A tryptophan sat on a helix next to a β-strand in the target, the gamma subunit of sarcosine oxidase from Hyphomicrobiales, and an 86-residue minibinder was modelled against that surface. All structures and outcomes here came from computation, and none from experiment.

The target sequence: MLQVLGAPAEVGKSGEIADKYGFSVRKNGPADRFWVADQPVSSGFLPEISAQWPELSVVDQSHGRVRIAIEGDAVEDVLAKGTGIDLANFEVGSATTTLIGHIATHITRIAPDRFELMVLRGFAESLWHDLETMIREFI

The starting binder: MSKKNPIYIVEYDLNEKGEPQFRIYFFDKDGNLVAKVKYKEEDGKKFLHLEKTDGSKKKKFDPKPVEKFLPTYDELKEIAEEFLEE

That tryptophan was the target's W128. The binder's first strand paired with the target's strand at R67, A69 and E71, its second strand faced the helix carrying W128, and a loop and helix further along reached the target's D38, Q39 and R114. Each step made substitutions in the running best, initially this starting binder.

With I9→E + T72→V, predicted binding was far weaker, and the start remained the running best. The binder's I9, on the first strand, had rested against the target's I70 and L131, while loop residue T72 only grazed the target. The variant had no reliable placement. Burying a charge among hydrophobic side chains was the likely cost, though the substitutions were not separated.

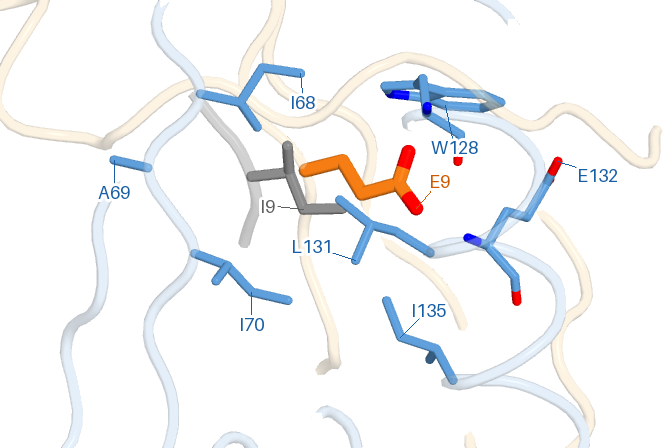
I9→E overlaid on the earlier pose near the target's I70, W128 and L131, with the old side chain gray, the new one orange and target residues blue. These views use one predicted model apiece and draw its polar contacts as dashes; the text goes by what most predictions agree on, which may be fewer bonds.

K4→Y + I7→A made little difference to the prediction and was not kept. Binder loop position 4 had little contact either way. On the first strand, alanine gave up most of isoleucine's packing against the target's I70, A74, V75 and I135. New contacts from the binder's I9 and E11 to the target's W128 may have compensated.

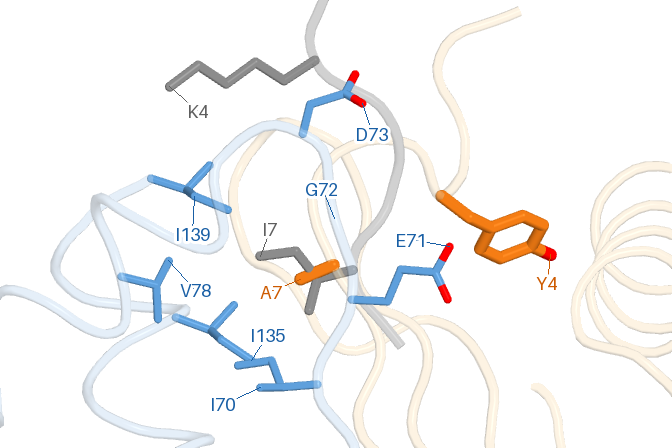
I7→A + K4→Y, with the target's I70, G72, D73 and I135.

I9→L + L14→E came out ahead in the prediction and became the running best. Leucine kept the target's I70 and L131 and also reached I68 and W128, suggesting that its shape suited this hydrophobic pocket. At the strand's end, the binder's E14 still touched the target's S62 but lost H63. The binder's R23 also gained a salt bridge to the target's E125, so the credit could not be assigned to leucine alone.

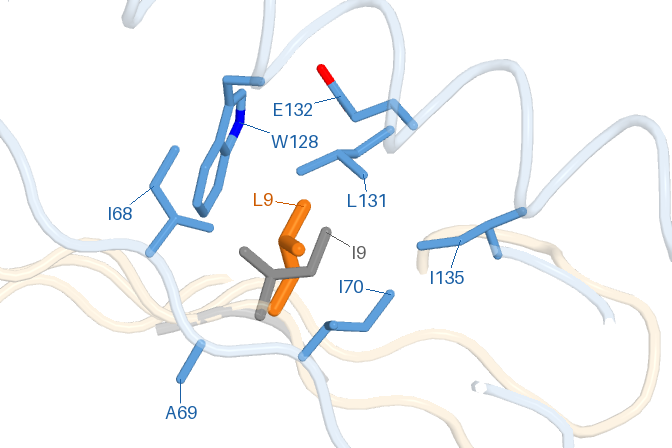
I9→L among the target's I68, I70, W128 and L131.

K3→L + V10→T + Y25→R was predicted to be tolerated, without displacing the running best. Binder position 3 stayed off the target, and T10 kept the backbone pairing with the target's A69. On the second strand, arginine lay against the target's W128 as tyrosine had, and exchanged packing on E132 for a salt bridge, apparently an even trade.

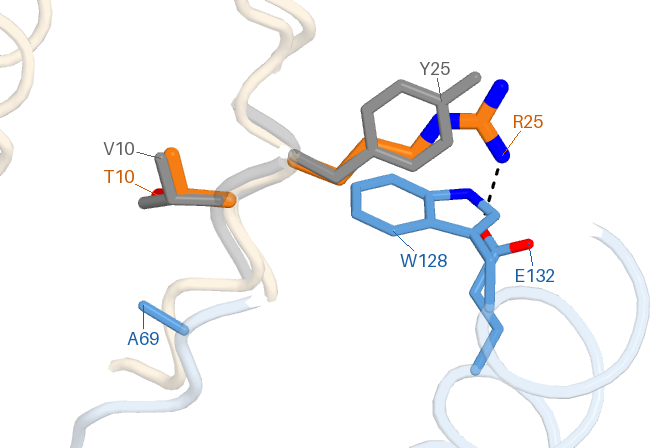
V10→T + Y25→R, with the target's A69, W128 and E132.

The predicted effect of F27→L + D30→E was negative, and both were dropped. The binder's F27, on the second strand, had covered the target's E132 and I135, whereas leucine only brushed I135. The longer loop residue E30 reached the target's I139, but this probably did not make up for the missing ring.

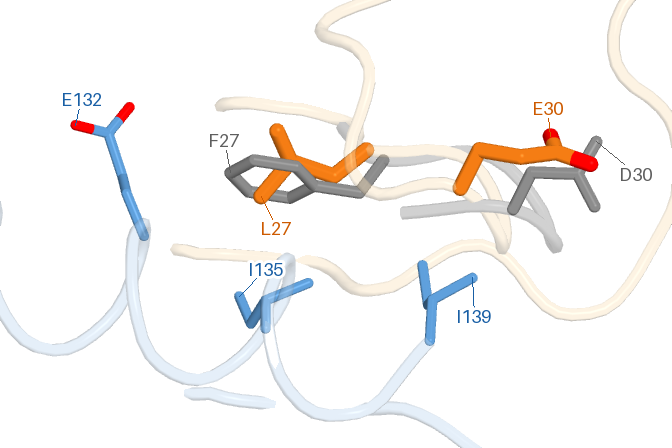
F27→L + D30→E beside the target's E132, I135 and I139.

Y12→N + K29→Q + G31→L ranked about level and was left behind. On the first strand, asparagine preserved both the backbone pairing and the packing with the target's R67, so the ring seemed dispensable. In the binder's loop, Q29 lost a faint contact, and L31 settled against the target's F138 and I139 with no net benefit.

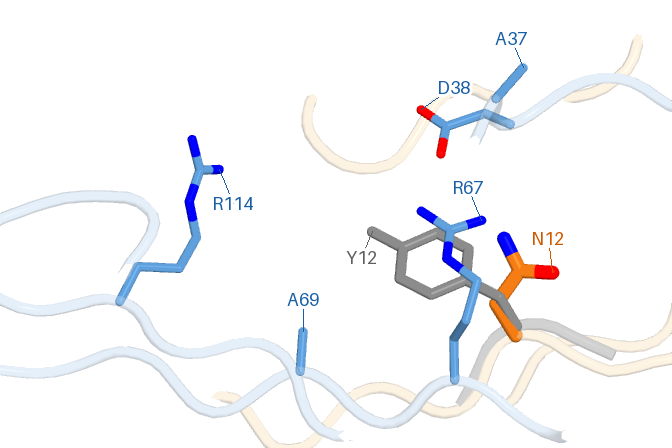
Y12→N near the target's D38, R67 and R114.

F27→V + L70→K ranked worse and was discarded. Valine still touched the target's I135 but no longer reached E132, while binder loop position 70 leaned on the target's D38 before and after. Smaller side chains at binder position 27 had now twice accompanied a setback, which suggested that the ring mattered, although neither change was made alone.

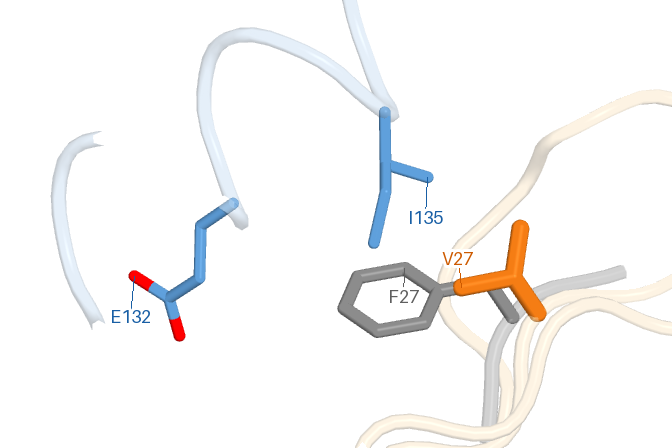
F27→V facing the target's E132 and I135.

For N5→P + F69→R, predicted binding was essentially unchanged, and the running best stood. Proline removed the binder's hydrogen bond to the target's D73, and arginine gave up phenylalanine's packing on the target's Q39 and P40. Both binder residues lay in loops, and these peripheral contacts seemed to contribute little.

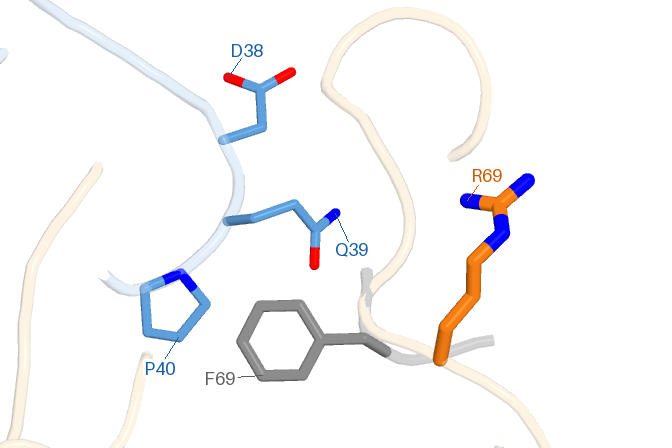
F69→R near the target's D38, Q39 and P40.

K3→R + E11→Y was neutral in the prediction and was not carried forward. The binder's R3 reached the target's D73. On the first strand, E11 had lain against the target's V66, I68 and W128, close to the like charge of E125. Tyrosine removed that charge and added packing on A124 and E125. The contacts did not explain why this brought no gain.

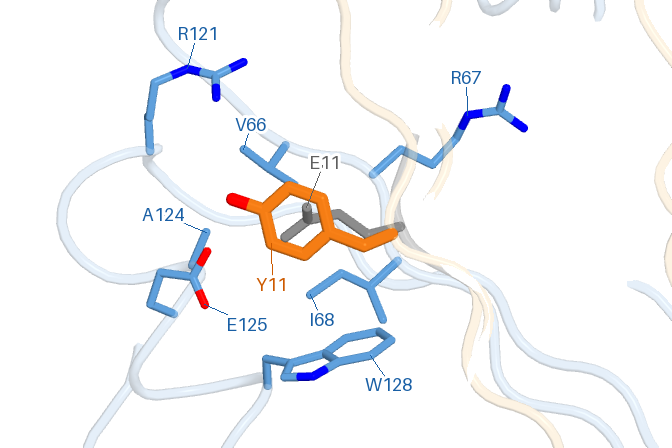
E11→Y among the target's V66, I68, A124, E125 and W128.

S2→W + L9→F + D13→Y was predicted to be severely damaging and was rejected. The binder's W2 only skimmed the target. F9 reached the target's I135 but lost I68, and Y13 replaced a salt bridge to the target's R121 with packing. The bridge from the binder's R23 to the target's E125 also vanished. An oversized ring in the pocket, the lost charge pairs, or both could have been responsible.

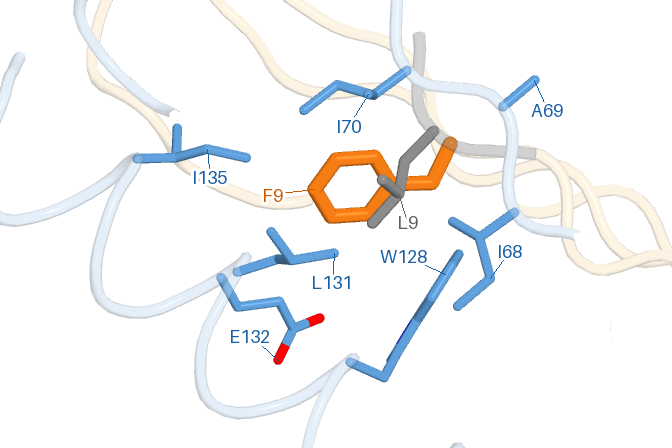
L9→F with the target's I68, I70, W128, L131 and I135.

N5→D + Y73→F left the ranking much as it was, and neither stayed. The binder's D5 exchanged a hydrogen bond to the target's D73 for a like-charge approach. In the binder's helix, F73 lacked the hydroxyl that had bonded to the target's E71, but still packed there. Neither hydrogen bond appeared essential.

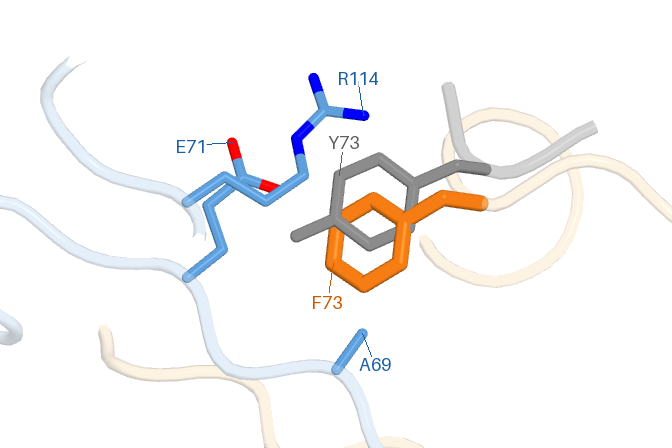
Y73→F beside the target's A69, E71 and R114.

Predicted binding was stronger with I7→M + E11→M, which gave a new running best. The binder's M7 kept the target's I70, A74 and I135 and extended to G72, V75 and V78. M11 packed on the target's V66, I68, A124 and W128 without placing an acid beside E125. Flexible nonpolar chains plausibly fitted these surfaces well. Charge removal alone was a doubtful explanation, since tyrosine had also achieved it, and neither methionine was tested singly.

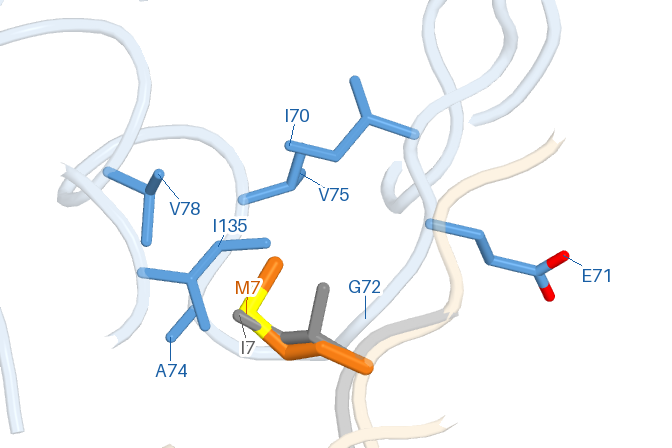
I7→M among the target's I70, A74, V75, V78 and I135.

V10→M + L70→T + Y73→M was predicted to be advantageous, and all three entered the running best. The binder's M10 added side-chain packing to its backbone pairing with the target's A69. T70 kept a backbone hydrogen bond to the target's Q39 but lost P40. M73 kept its backbone bond to the target's D38 while surrendering the ring's contacts with A69, E71 and R114, and the binder's Y12 gained a hydrogen bond to that arginine. Repacking around the target's A69 may have helped, but with so much lost, the contacts explained the gain only in part.

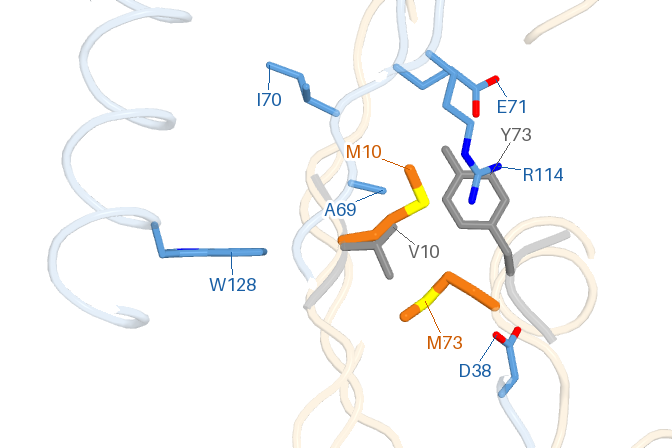
V10→M + Y73→M around the target's D38, A69, E71 and R114.

Y12→R + D13→E + G31→S came out behind in the prediction and was not adopted. The binder's R12 formed a salt bridge with the target's D38, but lost the hydrogen bond to R114 and brought positive charge close to R67. E13 kept the bridge to the target's R121, and S31 bonded to the target's backbone at I135 and F138. The binder's M73 lost its bond to the target's D38. Repulsion between the arginines was a possible cause.

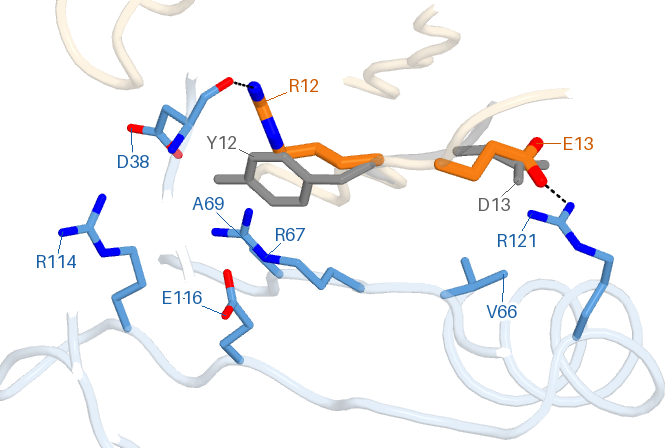
Y12→R + D13→E with the target's D38, R67, R114 and R121.

Y25→H + T72→S had no clear predicted effect, so the running best held. Histidine stayed against the target's W128 and hydrogen-bonded to E132, while serine touched the target's D38 as threonine had. Like arginine earlier, histidine seemed to offer a workable mix of flat surface and polar groups.

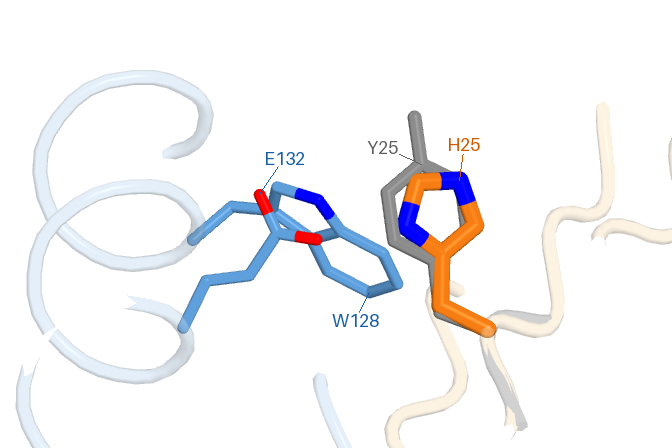
Y25→H beside the target's W128 and E132.

L9→E + L33→S ranked far worse and was abandoned. The binder's L9 had nestled among the target's I70, W128 and L131, while loop residue L33 scarcely met the target. Again the variant could not be placed with confidence. Glutamate at binder position 9 had now done this with two different partners, strengthening the inference that the pocket could not accommodate a charge.

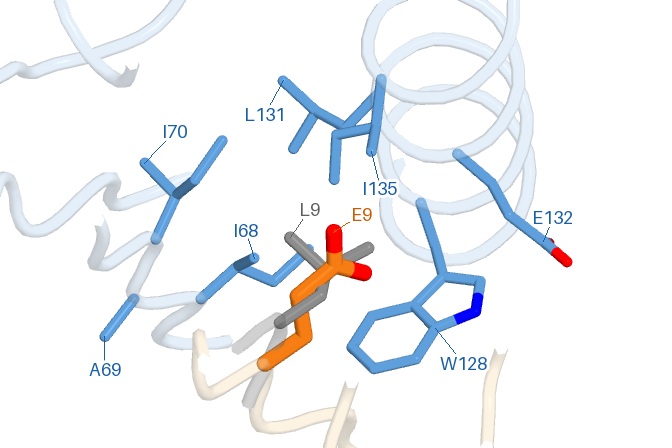
L9→E overlaid on the earlier pose, near the target's I70, W128 and L131.

D13→E + G31→S was tolerated in the prediction, but was not retained. The binder's E13 maintained the salt bridge to the target's R121 and added packing on V66, and S31 again bonded to the target's backbone. Because this pair was neutral by itself, the earlier setback with the same pair pointed to Y12→R.

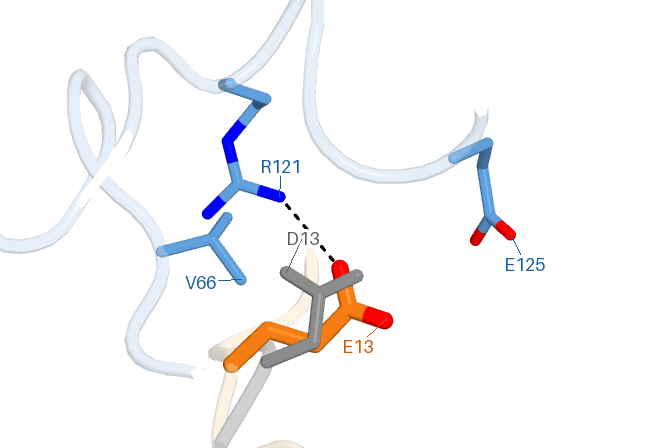
D13→E with the target's V66, R121 and E125.

The overall best design carried I7→M + I9→L + V10→M + E11→M + L14→E + L70→T + Y73→M. It ranked far better than the start, and its interface was predicted with confidence.

Its sequence: MSKKNPMYLMMYDENEKGEPQFRIYFFDKDGNLVAKVKYKEEDGKKFLHLEKTDGSKKKKFDPKPVEKFTPTMDELKEIAEEFLEE

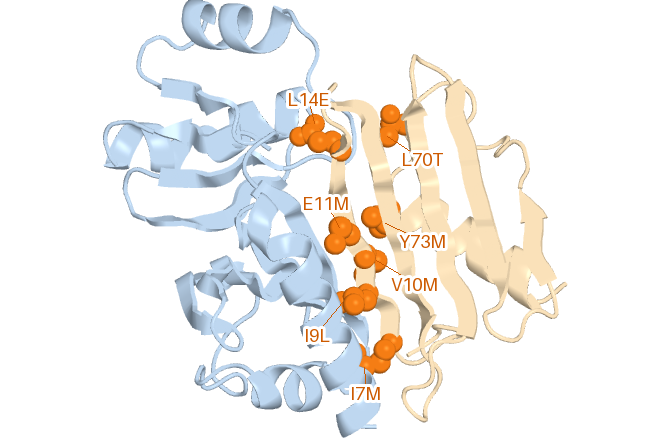
The final complex, with the target pale blue, the binder pale orange and side chains that differ from the start shown as orange spheres.

What the predictions favored was a binder strand paired through positions 8, 10 and 12 with the target's E71, A69 and R67, with nonpolar side chains between them. Binder position 9 appeared most demanding, with leucine favored against the target's I70, W128 and L131. Methionines at binder positions 7 and 11 extended that packing, and methionine at 10 accompanied a further gain. On the second strand, phenylalanine was favored at 27, over the target's I135, while 25 accepted tyrosine, histidine or arginine.

Around this core, the best model paired an acid at binder position 13 with the target's R121, and the binder's R23, D74 and K77 with the target's E125, R114 and E71, respectively. Changes in the binder's N-terminal loop offered no evident gain. The predictions argued most strongly against glutamate at binder position 9, then against arginine at 12, and more tentatively against shrinking 27 or combining a ring at 9 with loss of the acid at 13.